Minibinder design against a DUF4258 domain-containing protein

The target is a DUF4258 domain-containing protein from Nitrososphaerota incertae sedis.

Target sequence: MPVRKIRIILTNHCKARAVERYVTTQDISKIISNPVQTIYDEERQNYKSFGKAEKPPYPEQPYLVAIHNKINTSVRVITVMWTDKGGLKIIGFNKI

Starting binder sequence: MSKKKKKIKSEKEVKKVSMKVVSYLIKKKGLSNHDDIKNEVENYFEENYGLKLSKKEKALVKEIISLFQLDKKEIELQ

Structure prediction before any mutation:
Amino acid sequence: MPVRKIRIILTNHCKARAVERYVTTQDISKIISNPVQTIYDEERQNYKSFGKAEKPPYPEQPYLVAIHNKINTSVRVITVMWTDKGGLKIIGFNKI
Amino acid sequence: MSKKKKKIKSEKEVKKVSMKVVSYLIKKKGLSNHDDIKNEVENYFEENYGLKLSKKEKALVKEIISLFQLDKKEIELQ
């Protein structure tokens, strides 16, 4: 079986949010390549993925959420944010 | 020697300036070497603001460079 590979593209908006929120490239790569859960938002026509950080910059909000699209073999990340379990439920995740 | 350098008051301003300078160096100047970009950003702050970046600020610059270069590599899917 060939190994599937993707290219991660960050929008300028996403880069600004990552810098503002102390999200590293390793944080983003982890949740895009191996999310705990990915859901599709029909209203906004994008995907939402989350994972738990090992060393979150805000310990009370240890989950990283990425809002992203998929373009051929690439994933385009629109924004990122830290949250807690309550925030994950509000966003629509259920594999918490 | 009369030219007055602007002052940077906050980490937020360091982030904002760093984003602009890194973007310019990569997109307009075509630099691709991470250390070359880092050195140019550090020189920019010293020359234009008289600011020698702290360890924390240097780490922020390195991560900003990494964010702009992320699309240069492929990631294995689980």

All structures and binding effects described here come from computation rather than experiment.

1. The first mutant changes methionine 19 to phenylalanine. In the binder's first helix, Met19 rests against the target's helical Lys15, Ala16 and Val19. The mutant scores far below the starting design, which is kept. No reliable complex emerges, perhaps because a rigid ring fits this setting less easily than a flexible chain.

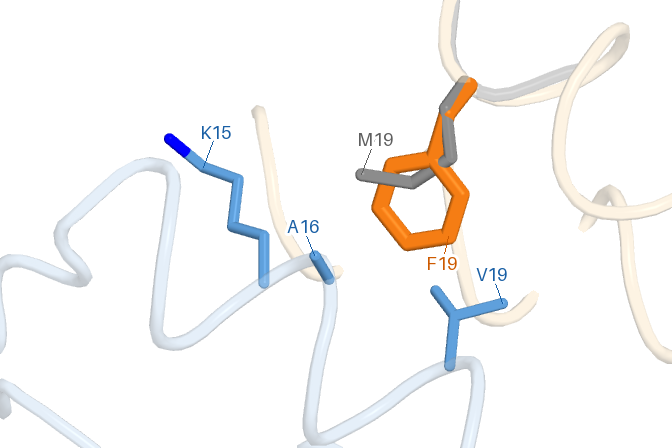
Methionine 19 to phenylalanine, overlaid on the earlier pose, with the old side chain gray, the new one orange and the target's Lys15, Ala16 and Val19 blue. In every panel, a dashed line is a polar contact in that particular model; the text counts only contacts that most of the models share.

2. This mutant takes leucine 67 to tyrosine, phenylalanine 68 to isoleucine, glutamate 74 to phenylalanine and leucine 77 to phenylalanine. In the third helix, Leu67 contacts the target's Leu10, Ala18 and Thr25, and Phe68 its Lys15. In the binder's tail, Glu74 grazes target residues 5 to 7, while Leu77 lies against target Arg4 and Ile6. Predicted binding is far weaker, and the swaps are dropped. With the binding mode uncertain, crowding by Tyr67 is only one possible cause.

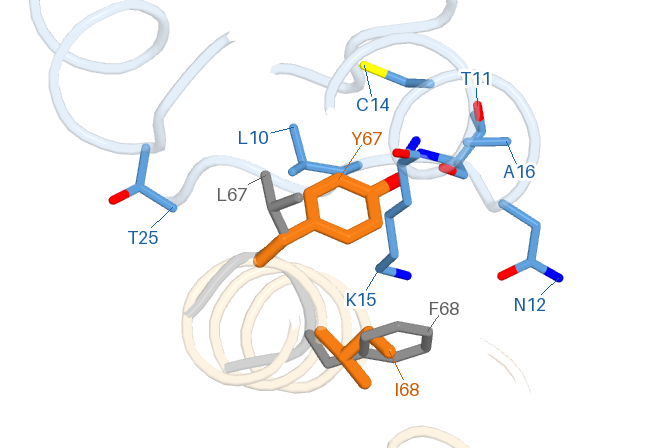
Leucine 67 to tyrosine and phenylalanine 68 to isoleucine, overlaid on the earlier pose near target Leu10, Lys15 and Thr25.

3. Glutamate 63 goes to aspartate and glutamate 74 to glutamine. Glu63, in the third helix, touches the target's Thr24 and hydrogen-bonds to its Thr25 backbone; Glu74 makes only glancing contact. The modelled interaction gets much weaker, so the starting design stays. The binder cannot be placed reliably. Aspartate may be too short to reach that backbone, though Gln74 could also contribute.

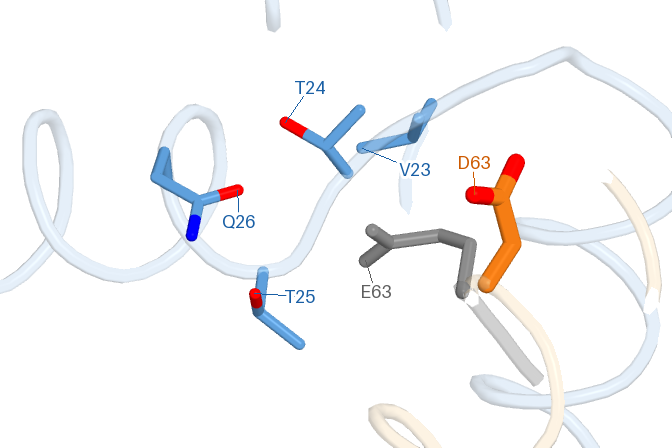
Glutamate 63 to aspartate, overlaid on the earlier pose beside target Thr24 and Thr25.

4. Next come glutamate 11 to tryptophan and leucine 67 to valine. Glu11, in the first helix, hydrogen-bonds to the target's Tyr22, and Leu67 sits among its Leu10, Ala18 and Thr25. The pair is predicted to diminish binding sharply and is discarded. No dependable pose results. Tryptophan lacks the carboxylate that can accept a bond from tyrosine, and valine is shorter and less suited to helices than leucine, so either could be responsible.

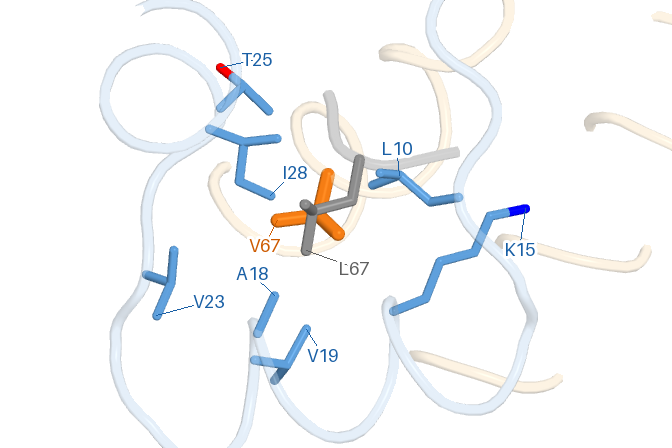
Leucine 67 to valine, with target Leu10, Ala18 and Thr25.

5. The swaps are lysine 15 to arginine, lysine 56 to aspartate, glutamate 74 to serine and isoleucine 75 to lysine. The binder's Lys15 touches target Val19 and hydrogen-bonds to its backbone, Lys56 has no lasting contact, and Glu74 has little. Ile75 pairs backbones with target Ile6 and nestles against Ile6 and Ile8. The mutant scores far below the start and is set aside. Its placement is uncertain; a charge between the target's isoleucines is a plausible but unisolated cause.

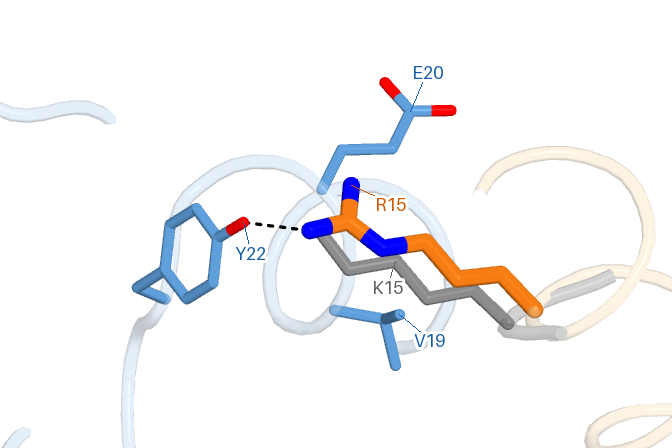
Lysine 15 to arginine, near target Val19, Glu20 and Tyr22.

6. In the tail, isoleucine 75 changes to glutamate and glutamate 76 to lysine. Ile75 covers the target's Ile6 and Ile8, and Glu76 lies along its Val3 and Lys5. This mutant is predicted to bind far more weakly and is not kept. No convincing complex forms in the model. Glu75 would bring charge to a greasy patch, while Lys76 might be repelled by target Lys5.

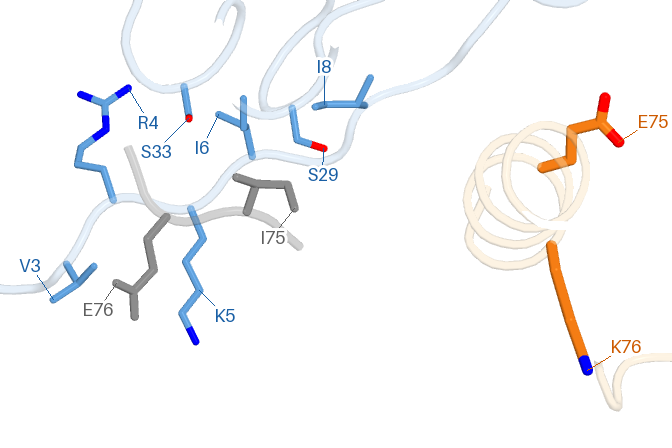
Isoleucine 75 to glutamate and glutamate 76 to lysine, overlaid on the earlier pose along target Val3, Lys5, Ile6 and Ile8.

7. This mutant combines lysine 15 to glutamate, glutamate 63 to isoleucine, glutamate 74 to lysine and isoleucine 75 to leucine. Binder Lys15 and Glu63 bond to the target backbone at Val19 and Thr25, Glu74 skims its Lys5 to Arg7, and Ile75 meets its Ile6 and Ile8. The modelled interaction weakens greatly, leaving the start in place. The pose is unresolved. Neither Glu15 nor Ile63 could make the original side-chain hydrogen bond, so the result says little about Leu75 itself.

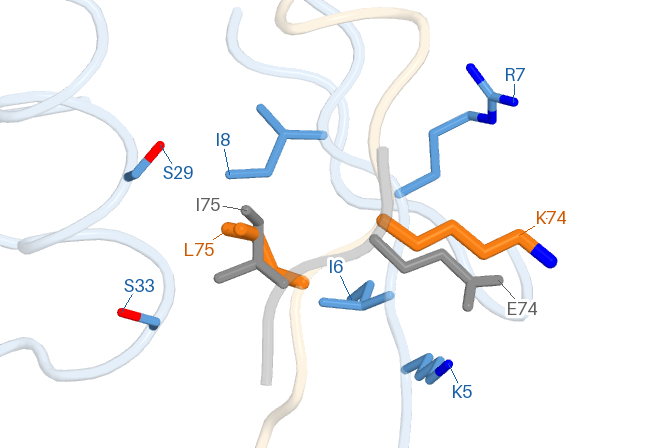
Isoleucine 75 to leucine and glutamate 74 to lysine, with target Lys5, Ile6, Arg7 and Ile8.

8. Serine 66 changes to asparagine, and glutamate 76 to asparagine. Ser66, in the third helix, only brushes the target's Thr25, while Glu76 contacts its Val3 and Lys5. The mutant is predicted to bind more tightly and becomes the best design so far. Asn66 now rests on Thr25, and Asn76 keeps only Val3. Binder Leu77 gains contact with target Ser33 as binder Gln78 loses its backbone bond there. Asparagine's extra reach at 66 may help, but the swaps cannot be credited separately.

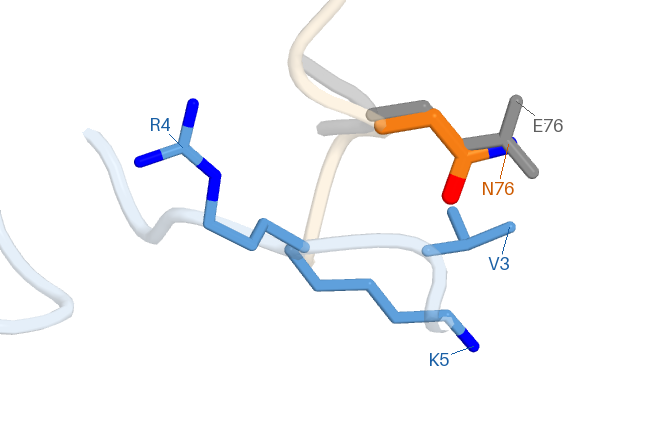
Glutamate 76 to asparagine, beside target Val3, Arg4 and Lys5.

9. A single swap takes leucine 70 to methionine. Leu70, late in the third helix, touches the target's Ile8, Leu10 and Thr25. The swap is predicted to boost binding and is carried forward. Met70 retains those partners and adds target Ile28 and Ser29. Its longer, unbranched chain probably fills more of the largely nonpolar space between the target's strand and helix.

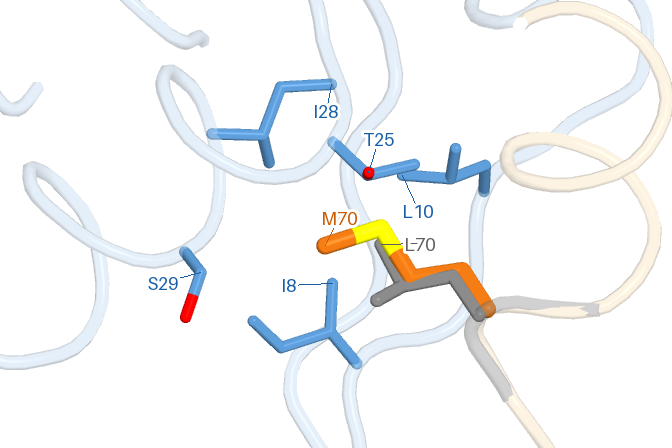
Leucine 70 to methionine, among target Ile8, Leu10, Thr25, Ile28 and Ser29.

10. Phenylalanine 68, whose ring lies against the target's Lys15, changes to serine. The mutant scores below the best design so far, and Phe68 stays. Ser68 hardly reaches that lysine. Binder Gln78 also loses target Asn34, and binder Lys27 is no longer close to the like-charged target Lys15. The ring likely covers the lysine's hydrocarbon stem, which serine is too small to do.

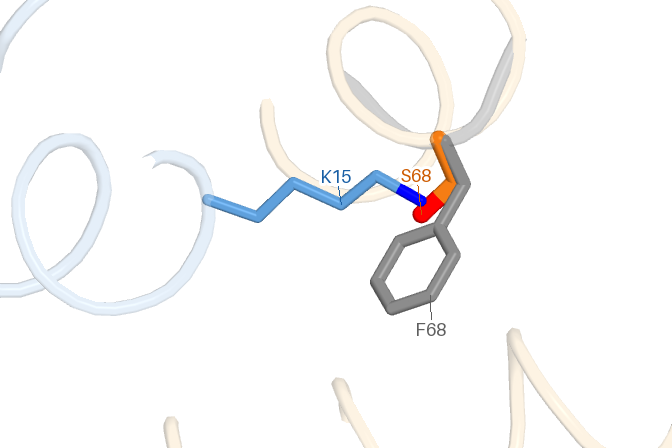
Phenylalanine 68 to serine, next to target Lys15.

11. The swaps here are methionine 19 to glutamate and lysine 73 to glutamate. Met19 spans the target's Lys15, Ala16 and Val19; Lys73, in the tail, grazes its Ile6 and Arg7. Predicted binding falls steeply, and neither swap is kept. Glu19 holds only Ala16, while Glu73 stays peripheral. The binder's Lys15 gives up a hydrogen bond to target Tyr22 and gains one to the target's Glu20 backbone, and binder Leu67 picks up target Val19. Lost nonpolar cover at position 19 seems the likelier cause.

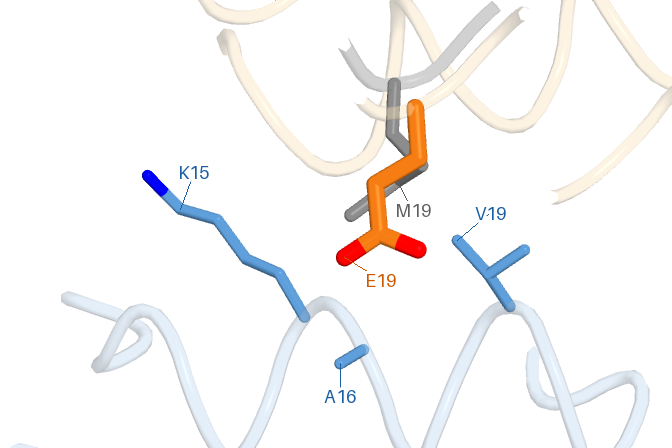
Methionine 19 to glutamate, facing target Lys15, Ala16 and Val19.

12. Lysine 27 goes to glutamate and isoleucine 75 to valine. Lys27, in the first helix, sits near the target's similarly charged Lys15, and Ile75 now touches its Ile6, Ile8 and Ser29. The mutant scores about level with the best design so far, which is retained. Glu27 finds no lasting partner. Val75 loses Ser29 but keeps both isoleucines and the backbone bond to Ile6. Both swaps may matter little, or their effects may cancel.

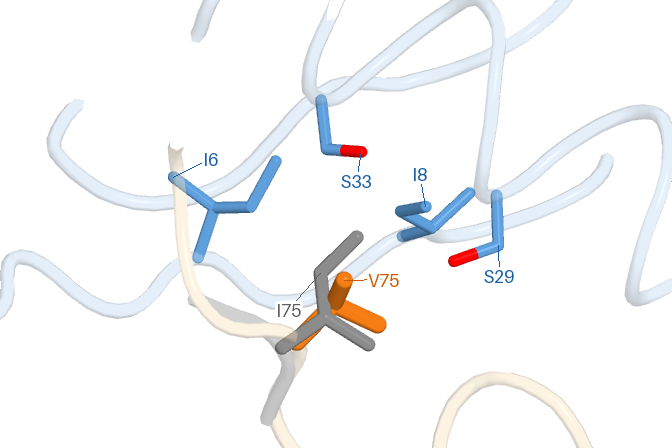
Isoleucine 75 to valine, with target Ile6, Ile8, Ser29 and Ser33.

13. Methionine 19 to phenylalanine returns, now alongside the Asn66, Met70 and Asn76 already adopted. Met19 still contacts the target's Lys15, Ala16 and Val19. The modelled interaction gets far weaker, and the swap is dropped. Again there is no trustworthy pose, suggesting that the changes in the third helix and tail do not accommodate the ring.

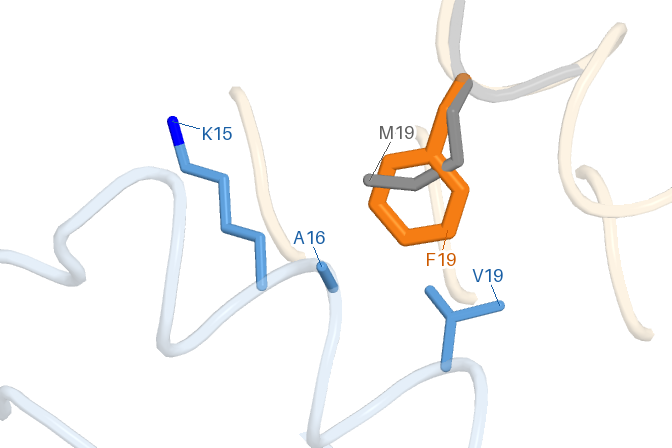
Methionine 19 to phenylalanine, overlaid on the earlier pose by target Lys15, Ala16 and Val19.

14. Isoleucine 75 changes to asparagine. Ile75 contacts the target's Ile6, Ile8 and Ser29 and shares a backbone hydrogen bond with Ile6. The mutant is predicted to bind much more weakly and is rejected. Asn75 has no persistent target contact, even through its backbone. Binder Asn66 also loses target Thr25, and binder Glu74 loses target Lys5. A nonpolar side chain here apparently holds the tail where its backbone can pair.

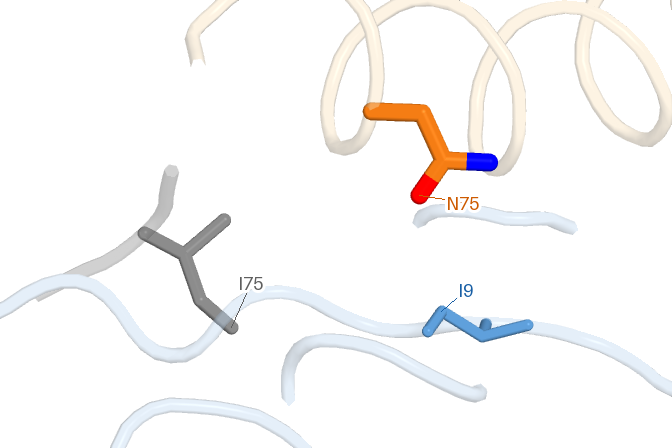
Isoleucine 75 to asparagine, with the earlier binder overlaid on the new pose near target Ile9.

15. This mutant carries glutamate 13 to aspartate in the first helix, glutamate 42 to valine in the second, leucine 51 to tyrosine in a loop, and isoleucine 75 to valine. Only Ile75 engages the target consistently, at Ile6, Ile8 and Ser29. The mutant scores above the best design so far and replaces it. Val75 keeps the backbone bond to Ile6, but its side chain meets only Ile8, and binder Glu74 loses a salt bridge to target Arg7. The other new residues stay off the interface, so the contacts do not explain the gain.

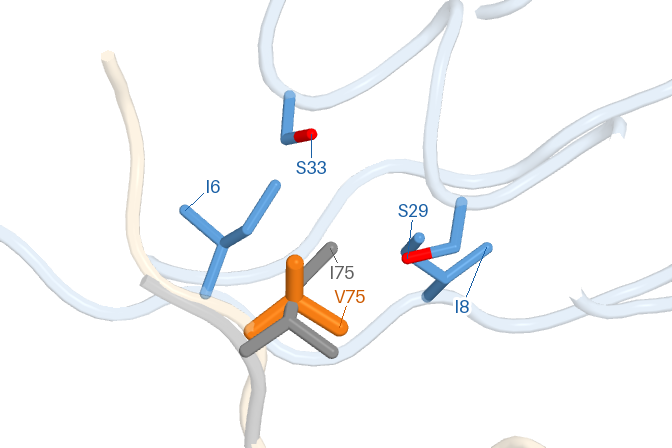
Isoleucine 75 to valine, near target Ile6, Ile8, Ser29 and Ser33.

16. Asparagine 66, which rests on the target's Thr25, changes to arginine. The swap is predicted to diminish binding greatly, so Asn66 remains. Arg66 scarcely meets Thr25. Serine made similarly little contact, so arginine's bulk or charge may matter more than the lost contact.

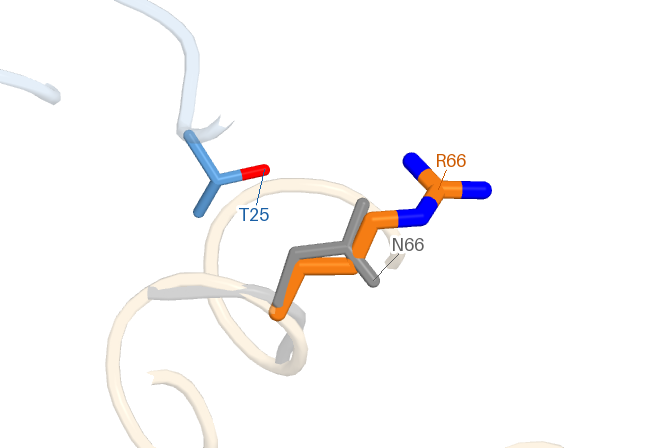
Asparagine 66 to arginine, beside target Thr25.

17. Serine 18 goes to glycine and methionine 19 to phenylalanine. Ser18 has no regular target partner, while Met19 touches the target's Lys15, Ala16 and Val19. Predicted binding is essentially unchanged, and the mutant is not adopted. Phe19 keeps methionine's partners, binder Lys27 gains a hydrogen bond to target Asn12, and binder Glu74 regains its salt bridge to target Arg7. The ring can therefore fit in the model. Glycine may let the helix adjust, but the swaps from mutant 15 could also be responsible.

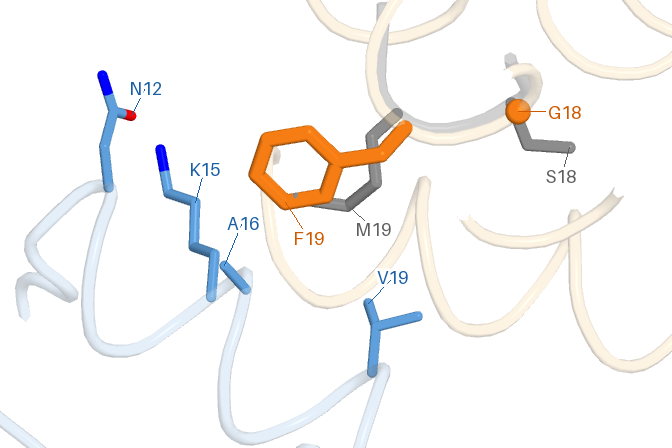
Methionine 19 to phenylalanine and serine 18 to glycine, with target Asn12, Lys15, Ala16 and Val19.

The best design overall is mutant 15, which scores far above the start and has a confidently modelled interface. It carries Asp13, Val42, Tyr51, Asn66, Met70, Val75 and Asn76.

Final binder sequence: MSKKKKKIKSEKDVKKVSMKVVSYLIKKKGLSNHDDIKNEVVNYFEENYGYKLSKKEKALVKEIINLFQMDKKEVNLQ

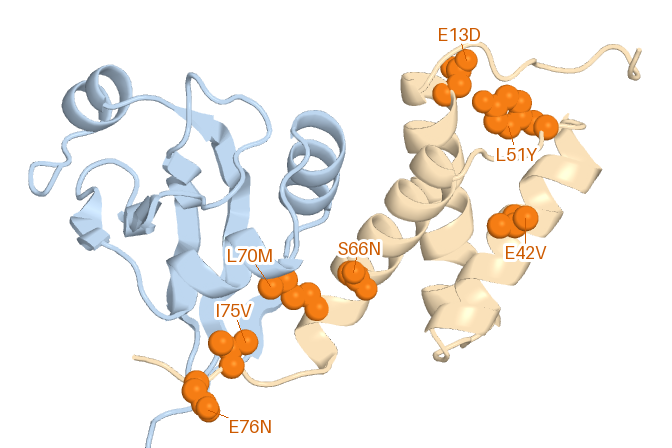
The whole final complex, with the target pale blue, the binder pale orange and side chains that differ from the start as orange spheres.

The predictions favor a nonpolar core supplied by the binder's first and third helices. Methionine at 70 does better than leucine, reaching from the target's Ile8 and Leu10 to its Ile28 and Ser29. Beside it, binder Leu67 meets target Leu10, Ala18 and Thr25, and binder Ile64 meets target Val19; replacements at 67 appear only in combinations, all with weaker predicted binding. Position 68 favors a large ring over serine against target Lys15. Methionine is the dependable choice at 19, where phenylalanine is tolerated in just one setting and glutamate looks unsuitable.

Around this core, the predictions support keeping the binder's hydrogen-bonding side chains: Glu11 to target Tyr22, Lys15 to target Val19 and Tyr22, and Glu63 to target Thr25, although none is tested alone. Position 66 favors a compact polar residue such as asparagine over arginine.

The binder's tail pairs its backbone with the target, Asp71 with Arg7, Val75 with Ile6, Leu77 with Arg4 and Gln78 with Ser33. The predictions favor anchoring it with valine or isoleucine at 75 and avoiding polar or charged side chains there. Neither the salt bridge from binder Glu74 nor relief of the like-charge pairing at binder Lys27 appears necessary for stronger predicted binding.